Substitutions in a Minibinder Against a Paraburkholderia Acyl-CoA Dehydrogenase Family Protein

The surface covered by the binder was mostly helical, with hydrophobic side chains and an exposed tryptophan bordered by charged residues. It belonged to the target, an acyl-CoA dehydrogenase family protein from Paraburkholderia, possibly represented here by a single domain. A 93-residue minibinder lay against it with two helices and an N-terminal loop. All structures and outcomes described here were computed, and none was measured in a laboratory.

Target sequence: MTHEVDRMLDEIRKLAPSIRTRAAEIEAARRMPSDLVETLKAIGIYRMFVPRSHGGMELDLPKGLRVIVELAKIDGSLGWTAMIASGSALIASLLNIRTYDQVYEGGPDVILAGSS

Starting binder: DYFGSHKDIAIVEYALYNFLMEAFGKKYKEEIEEAFAVFDEFAEKAKELNELLEEGADDEEIRKVYKEAGELFLEFLERILEIMEKKEEEENS

Predicted complex (target, then binder):
Amino acid sequence: MTHEVDRMLDEIRKLAPSIRTRAAEIEAARRMPSDLVETLKAIGIYRMFVPRSHGGMELDLPKGLRVIVELAKIDGSLGWTAMIASGSALIASLLNIRTYDQVYEGGPDVILAGSS
Amino acid sequence: DYFGSHKDIAIVEYALYNFLMEAFGKKYKEEIEEAFAVFDEFAEKAKELNELLEEGADDEEIRKVYKEAGELFLEFLERILEIMEKKEEEENS
């Protein structure tokens, strides 16, 4: 598990110079380049919190946050975009635990329905 | 669009806030609330950024707010990570 995080951090660091070179261009264009999105997907960014039953890494939250922090150090929008994109998987993981609690508390499903 | 997904941000915030308060709130309530005050500042900056983009504001203004939002998000993450690691250290000691 720690080795998986270290591998992802190394791949992010290799990507960092190209991200920094293009950061102002990306910001002004209001677009994340599709090649960058595909590269982040290949690294595993979007499946960090996804349960293994769905092909994910099922990382615990601190480990995934270390990866998101590394992205945010390069460019803050990469970090929070990665967190938002992986957040649906995080919420699905939390809902598996929290579905039982939701019966008692009236929890996140009501709020999530309002976002779509 | 890529900066205007506030509904996704709110969903993640709600899930994280409730999880952290349930797991750590007895000891770390103040730290959790301080971290989410920073997250609220981030969310306001992200909203401001989307408004600037819609209005076609100066590239320099956009870049300034973009950088500020990113720094606030990073600060939020570091605060949350510290809370989680502090709790782990206490349980392992």

Each candidate was made from the baseline, the best design up to that point, and compared with it. All substitutions were in the binder.

1. The candidate I11R/L53W altered the first helix, where Ile11 grazed the target's Ile91 and Leu53 packed against its Arg30. Binding was predicted to improve, and the pair entered the baseline. Arg11 and Trp53 kept the same partners. An indole offers arginine a broad face for stacking, which may have helped, but neither substitution was tested alone.

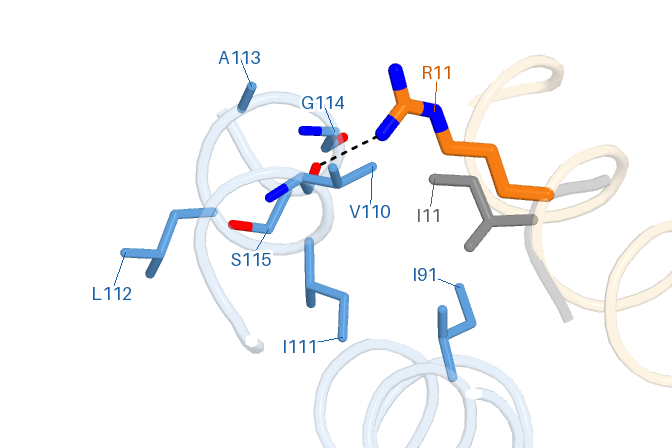
I11R near target Ile91, with the old side chain in gray, the new one in orange and target residues in blue. Here and below, any dashes link polar atoms that lie close in one sampled model; the text counts only contacts that most of the models share.

2. V12L/L16Q/E78Q replaced Val12 and Leu16, both resting on target Met83, and Glu78, at the fringe of target Lys73. The complex was predicted to form far less readily. Leu12 and Gln78 retained their partners, Gln16 met target Leu94 instead, and binder Ile80 lost target Leu65. A polar amide among hydrophobic side chains was a plausible cause, although the other substitutions could have contributed.

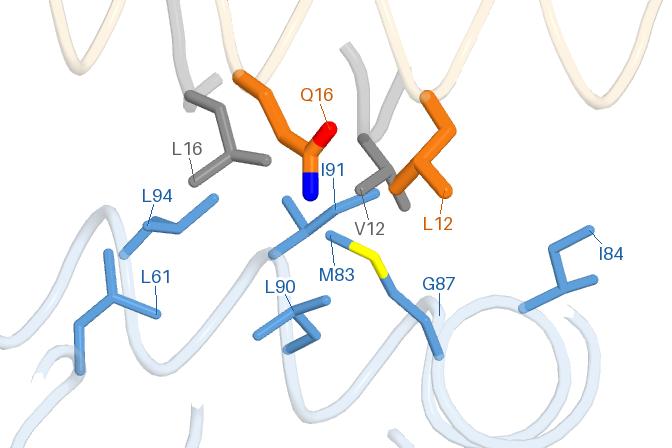
V12L and L16Q with target Met83, Ile84 and Leu94.

3. G70Q added a side chain to the second helix, where Gly70 lay just within reach of target Gly76. The target was expected to find this candidate a much looser partner. Gln70 packed against Gly76 and hydrogen-bonded to target Asp75, but binder Tyr66 lost its packing on Asp75, and binder Ile80 left target Leu65. The helix probably needed the close approach that glycine allowed.

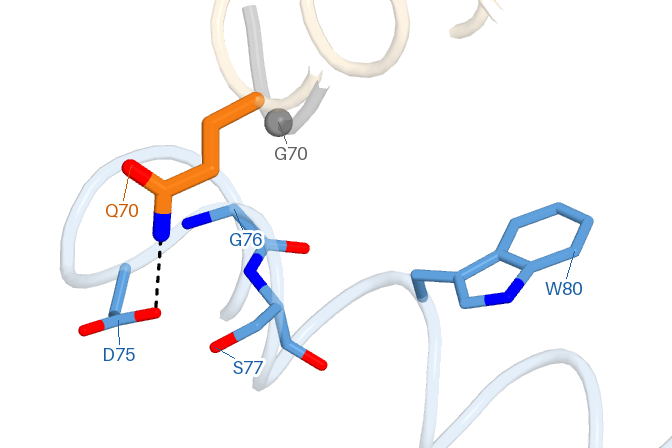
G70Q with target Asp75, Gly76 and Ser77.

4. Y66K replaced a tyrosine that lay against target Glu27, Asp75 and Ser77 and hydrogen-bonded to the latter two. Predicted binding improved, and Lys66 joined the baseline. It formed salt bridges to both acids while still touching Ser77, and binder Leu49 and Phe73 gained hydrophobic contacts. A positive charge evidently suited two neighboring carboxylates better than a neutral hydroxyl did.

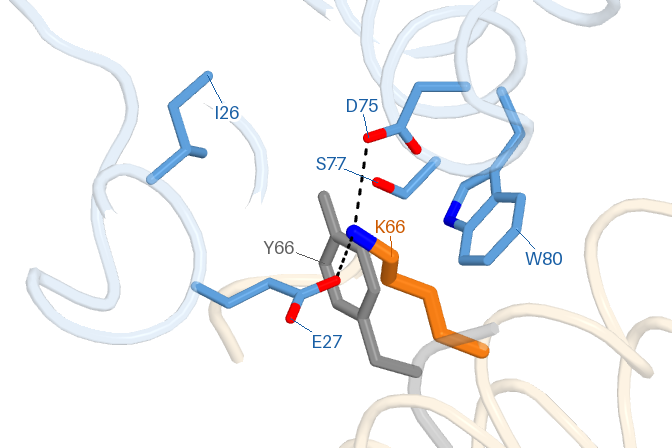
Y66K with target Glu27, Asp75 and Ser77.

5. Y2F removed the hydroxyl from loop residue Tyr2, which rested on target Arg30 and Arg31. The modelled complex formed less readily. Phe2 lay against target Glu27 and Arg30, and the binder shifted, with its Ile9 leaving target Ile84 and its Leu16 leaving target Leu61. The more polar ring may have suited this charged edge, though the contacts did not establish why.

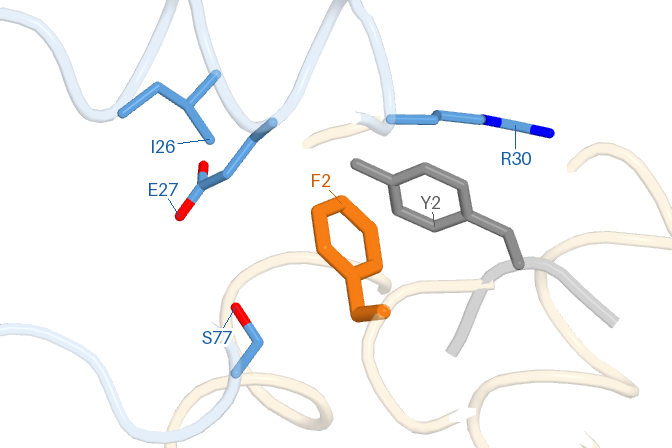
Y2F with target Glu27 and Arg30, the old binder being superimposed on the new pose.

6. F19Y/L77R changed Phe19, seated on target Leu61 and Leu94, and Leu77, seated on target Ile68 and Val69. The candidate was predicted to be a far looser partner. It could not be placed reliably on the target, so its contacts were unknown. Both substitutions brought polar groups to hydrophobic sites, and burying the arginine's charge may have been especially costly.

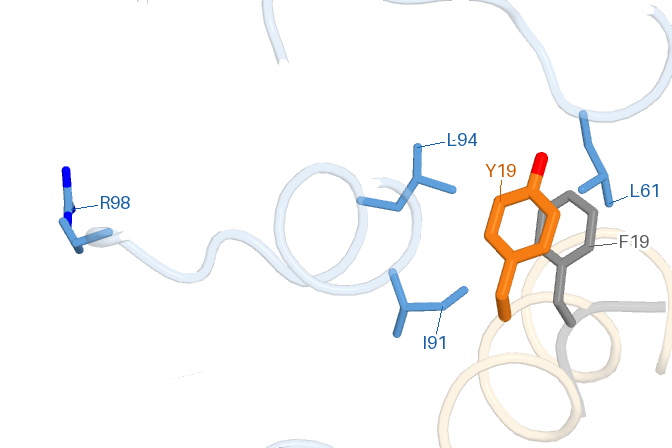
F19Y with target Leu61, Ile91 and Leu94.

7. D1S changed the N-terminal Asp1, which had no consistent partner on the target. Predicted binding held about level, and the baseline was retained. Ser1 only brushed target Gly114, suggesting that the end of the chain contributed little.

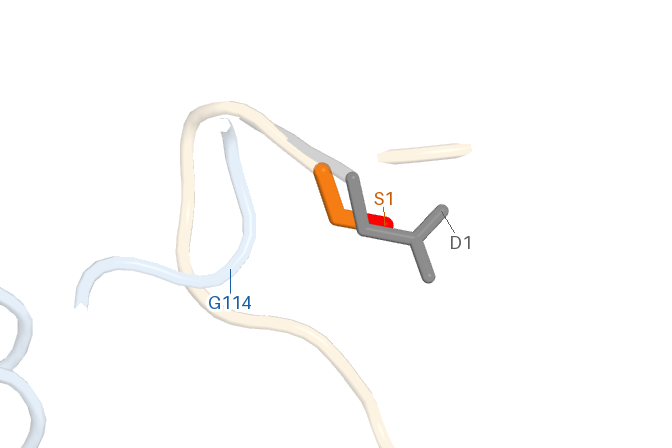
D1S with target Gly114.

8. K66D/E88F replaced Lys66, which bridged target Glu27 and Asp75, and Glu88, which made no lasting contact. The complex was expected to form less readily. Asp66 placed a negative charge close to Asp75, while Phe88 found no partner. Repulsion in place of the salt bridges was the likely explanation, although Phe88 was not tested separately.

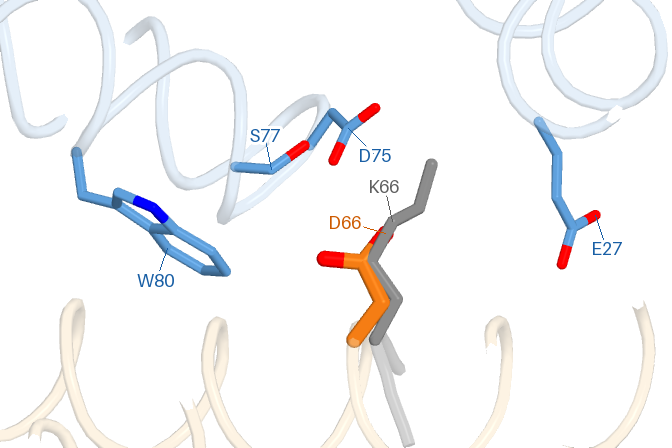
K66D with target Glu27, Asp75 and Ser77.

9. K66A shortened the same lysine, the partner of target Glu27, Asp75 and Ser77, to a methyl group. The binder became a looser partner in the prediction. Ala66 made only a glancing contact with target Trp80. Since alanine introduced no repulsion, the result implied that the lysine's own interactions were valuable.

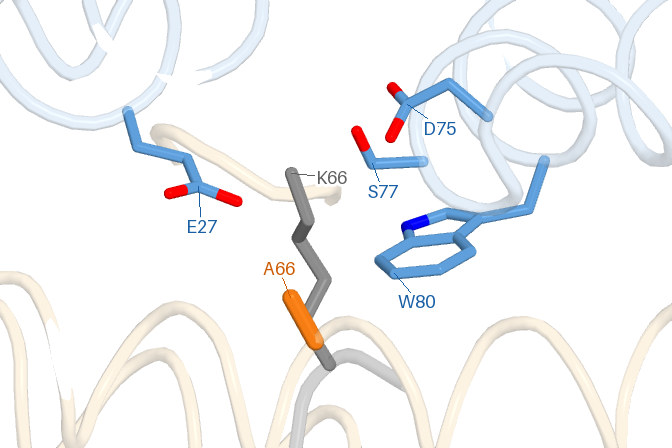
K66A with target Glu27, Asp75, Ser77 and Trp80.

10. R63M/E85I exchanged Arg63, by now only marginally touching target Glu27, and Glu85, which formed a salt bridge with target Arg66. Computed binding worsened. Met63 packed against Glu27, Ile85 had no stable contact, and the binder moved, drawing its Phe73 away from target Ile68 and Ala72. Hydrophobic side chains were probably poor replacements for complementary charges at these sites.

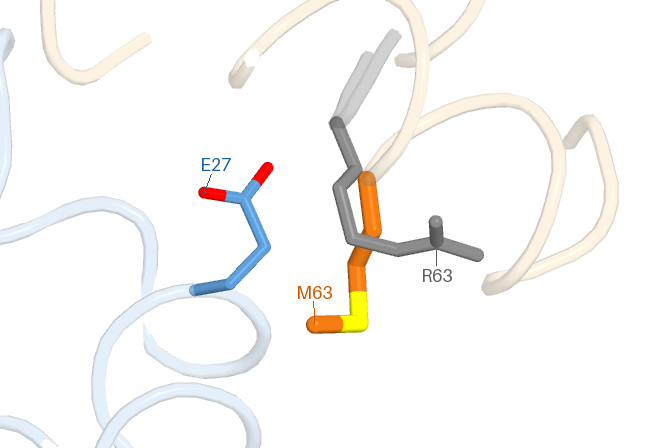
R63M with target Glu27.

11. A69H enlarged Ala69, whose methyl group sat against target Trp80. The complex was predicted to form less readily. His69 merely skimmed target Ser77, while binder Leu49 lost Trp80 and binder Lys66 lost Ser77. The space beside the tryptophan appeared too small for a ring.

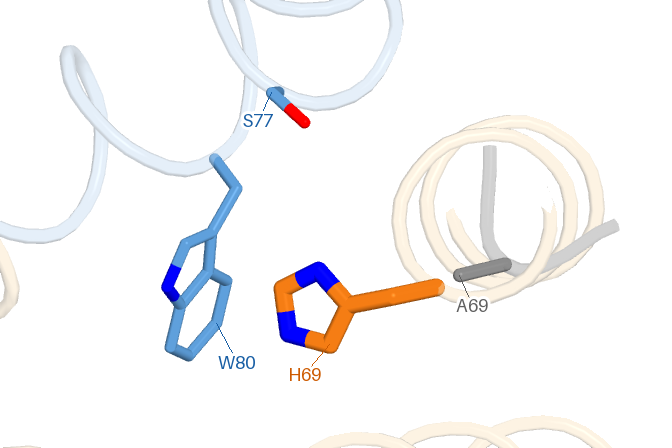
A69H with target Ser77 and Trp80.

12. F3M/F42L/I62L replaced Phe3, which lay on target Ser77 and Trp80, Phe42, also on Trp80, and Ile62, which grazed target Arg30. The target was expected to find the candidate a looser partner. Met3 preserved a backbone hydrogen bond to Trp80 but lost Ser77, Leu42 still reached Trp80, and Leu62 made no steady contact. Aromatic rings may have enclosed the indole better, but the three effects could not be separated.

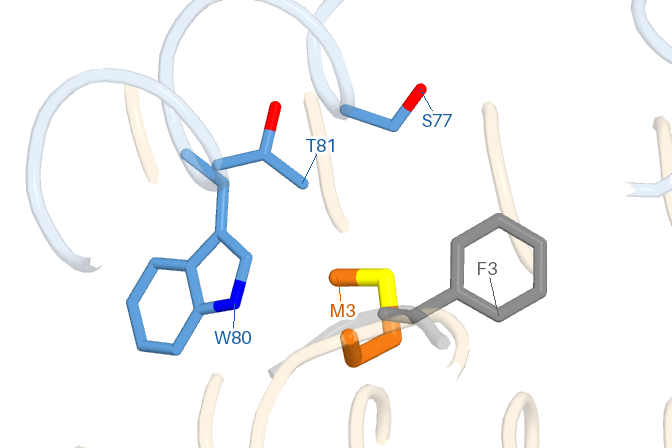
F3M with target Ser77, Trp80 and Thr81.

13. F19L put a smaller hydrophobic residue in place of Phe19, which spanned target Leu61 and Leu94. Binding worsened in the model. Leu19 scarcely reached Leu61, and the binder settled differently, its Leu16 also losing that residue. Hydrophobicity alone seemed insufficient without the reach of the phenyl ring.

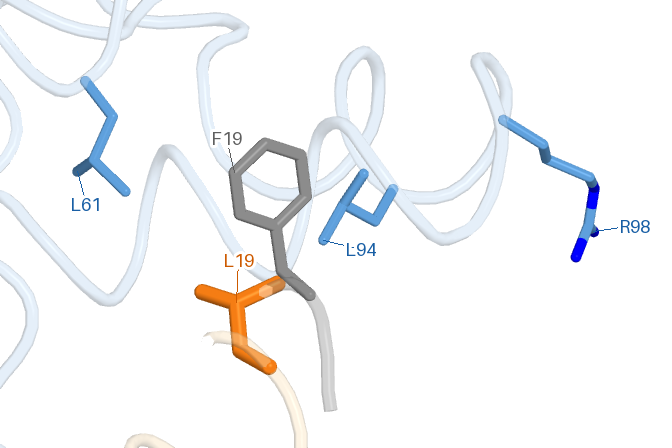
F19L with target Leu61 and Leu94.

14. A69I/G70F/F73M altered Ala69, against target Trp80, Gly70, close to Gly76 and Trp80, and Phe73, which touched target Ile68, Ala72, Gly79, Trp80 and Met83. The complex was computed to form far less readily. Ile69 had no steady partner, Phe70 pressed on target Gly76, Ser77 and Trp80, and Met73 lost Ile68 and Ala72 as the binder shifted. Crowding was a likely factor, consistent with G70Q and A69H, though the loss of the ring at 73 may have added to it.

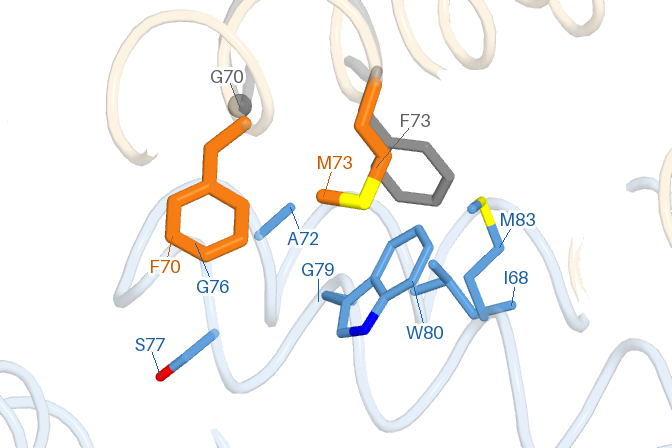
F73M and G70F with target Ile68, Ala72, Gly76, Trp80 and Met83.

15. A69V made a modest enlargement of Ala69, the neighbor of target Trp80. The candidate was predicted to be a looser partner. Val69 held no steady contact, and, as with histidine, binder Leu49 lost Trp80 and binder Lys66 lost target Ser77. Even a small branched side chain apparently fitted poorly, and valine also favors helices less than alanine does.

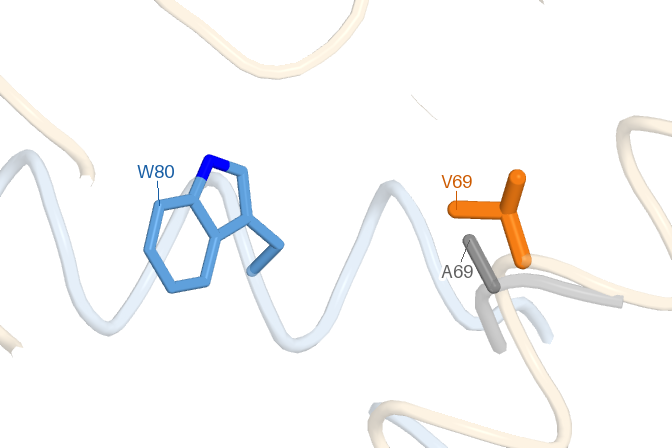
A69V with target Trp80.

16. D1S/M84A/E88Q changed Asp1 and Glu88, both without regular partners, and Met84, which packed against target Leu61 and Pro62. Predicted binding improved, and all three substitutions were kept. Ala84 retained both contacts, Gln88 hydrogen-bonded to target Asp60 and lay on Pro62, and Ser1 brushed target Arg30. The binder shifted, bringing its Ile9 and Val12 onto target Trp80. Because D1S alone had made little difference, the gain probably came from one or both of the others: alanine may have allowed a closer approach, and glutamine removed a negative charge near Asp60.

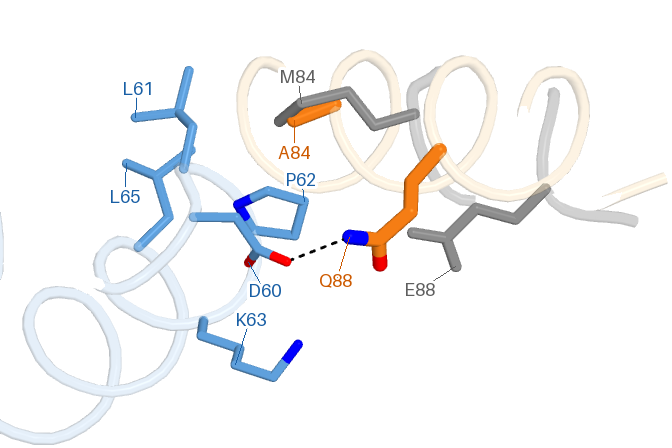
M84A and E88Q with target Asp60, Leu61 and Pro62.

The best design was candidate 16, carrying D1S/I11R/L53W/Y66K/M84A/E88Q. Its interface was modelled with confidence, and its predicted binding was far better than that of the starting binder.

Final binder: SYFGSHKDIARVEYALYNFLMEAFGKKYKEEIEEAFAVFDEFAEKAKELNELWEEGADDEEIRKVKKEAGELFLEFLERILEIAEKKQEEENS

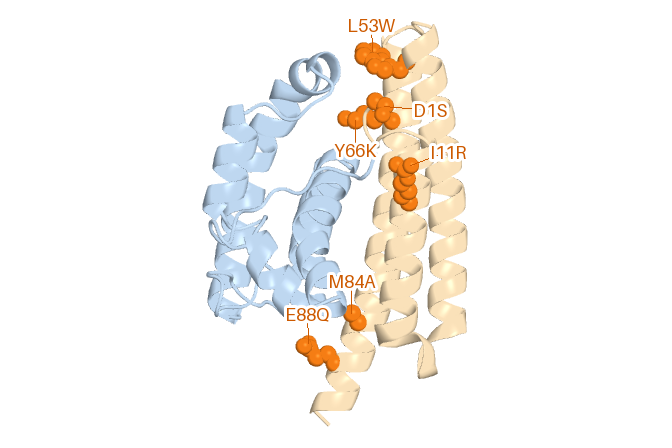
The final complex, with the target in pale blue, the binder in pale orange and side chains differing from the start as orange spheres.

The predictions favored a hydrophobic center built around the target's Trp80 and Met83. Binder Phe3, Ile9, Val12, Phe39, Phe42 and Phe73 surrounded the tryptophan, and Leu16 and Phe73 covered the methionine. Binder Phe19 supplied a large nonpolar ring for target Leu61, Leu90 and Leu94, while Leu74, Leu77 and Leu81 followed the target helix from Pro62 to Lys73. Binder positions 69 and 70 were best left as alanine and glycine.

At the polar rim, the clearest predicted preference was for lysine at binder position 66, between target Glu27 and Asp75, and tyrosine outperformed phenylalanine at position 2. Trp53 against target Arg30, Ala84 against Pro62 and Gln88 beside Asp60 were supported only in combination with other substitutions. The predictions disfavored added bulk at 69 or 70, loss of the positive charge at 66 and a smaller side chain at 19. Less directly, they also argued against polar groups in the hydrophobic patches and against giving up the aromatic rings around target Trp80.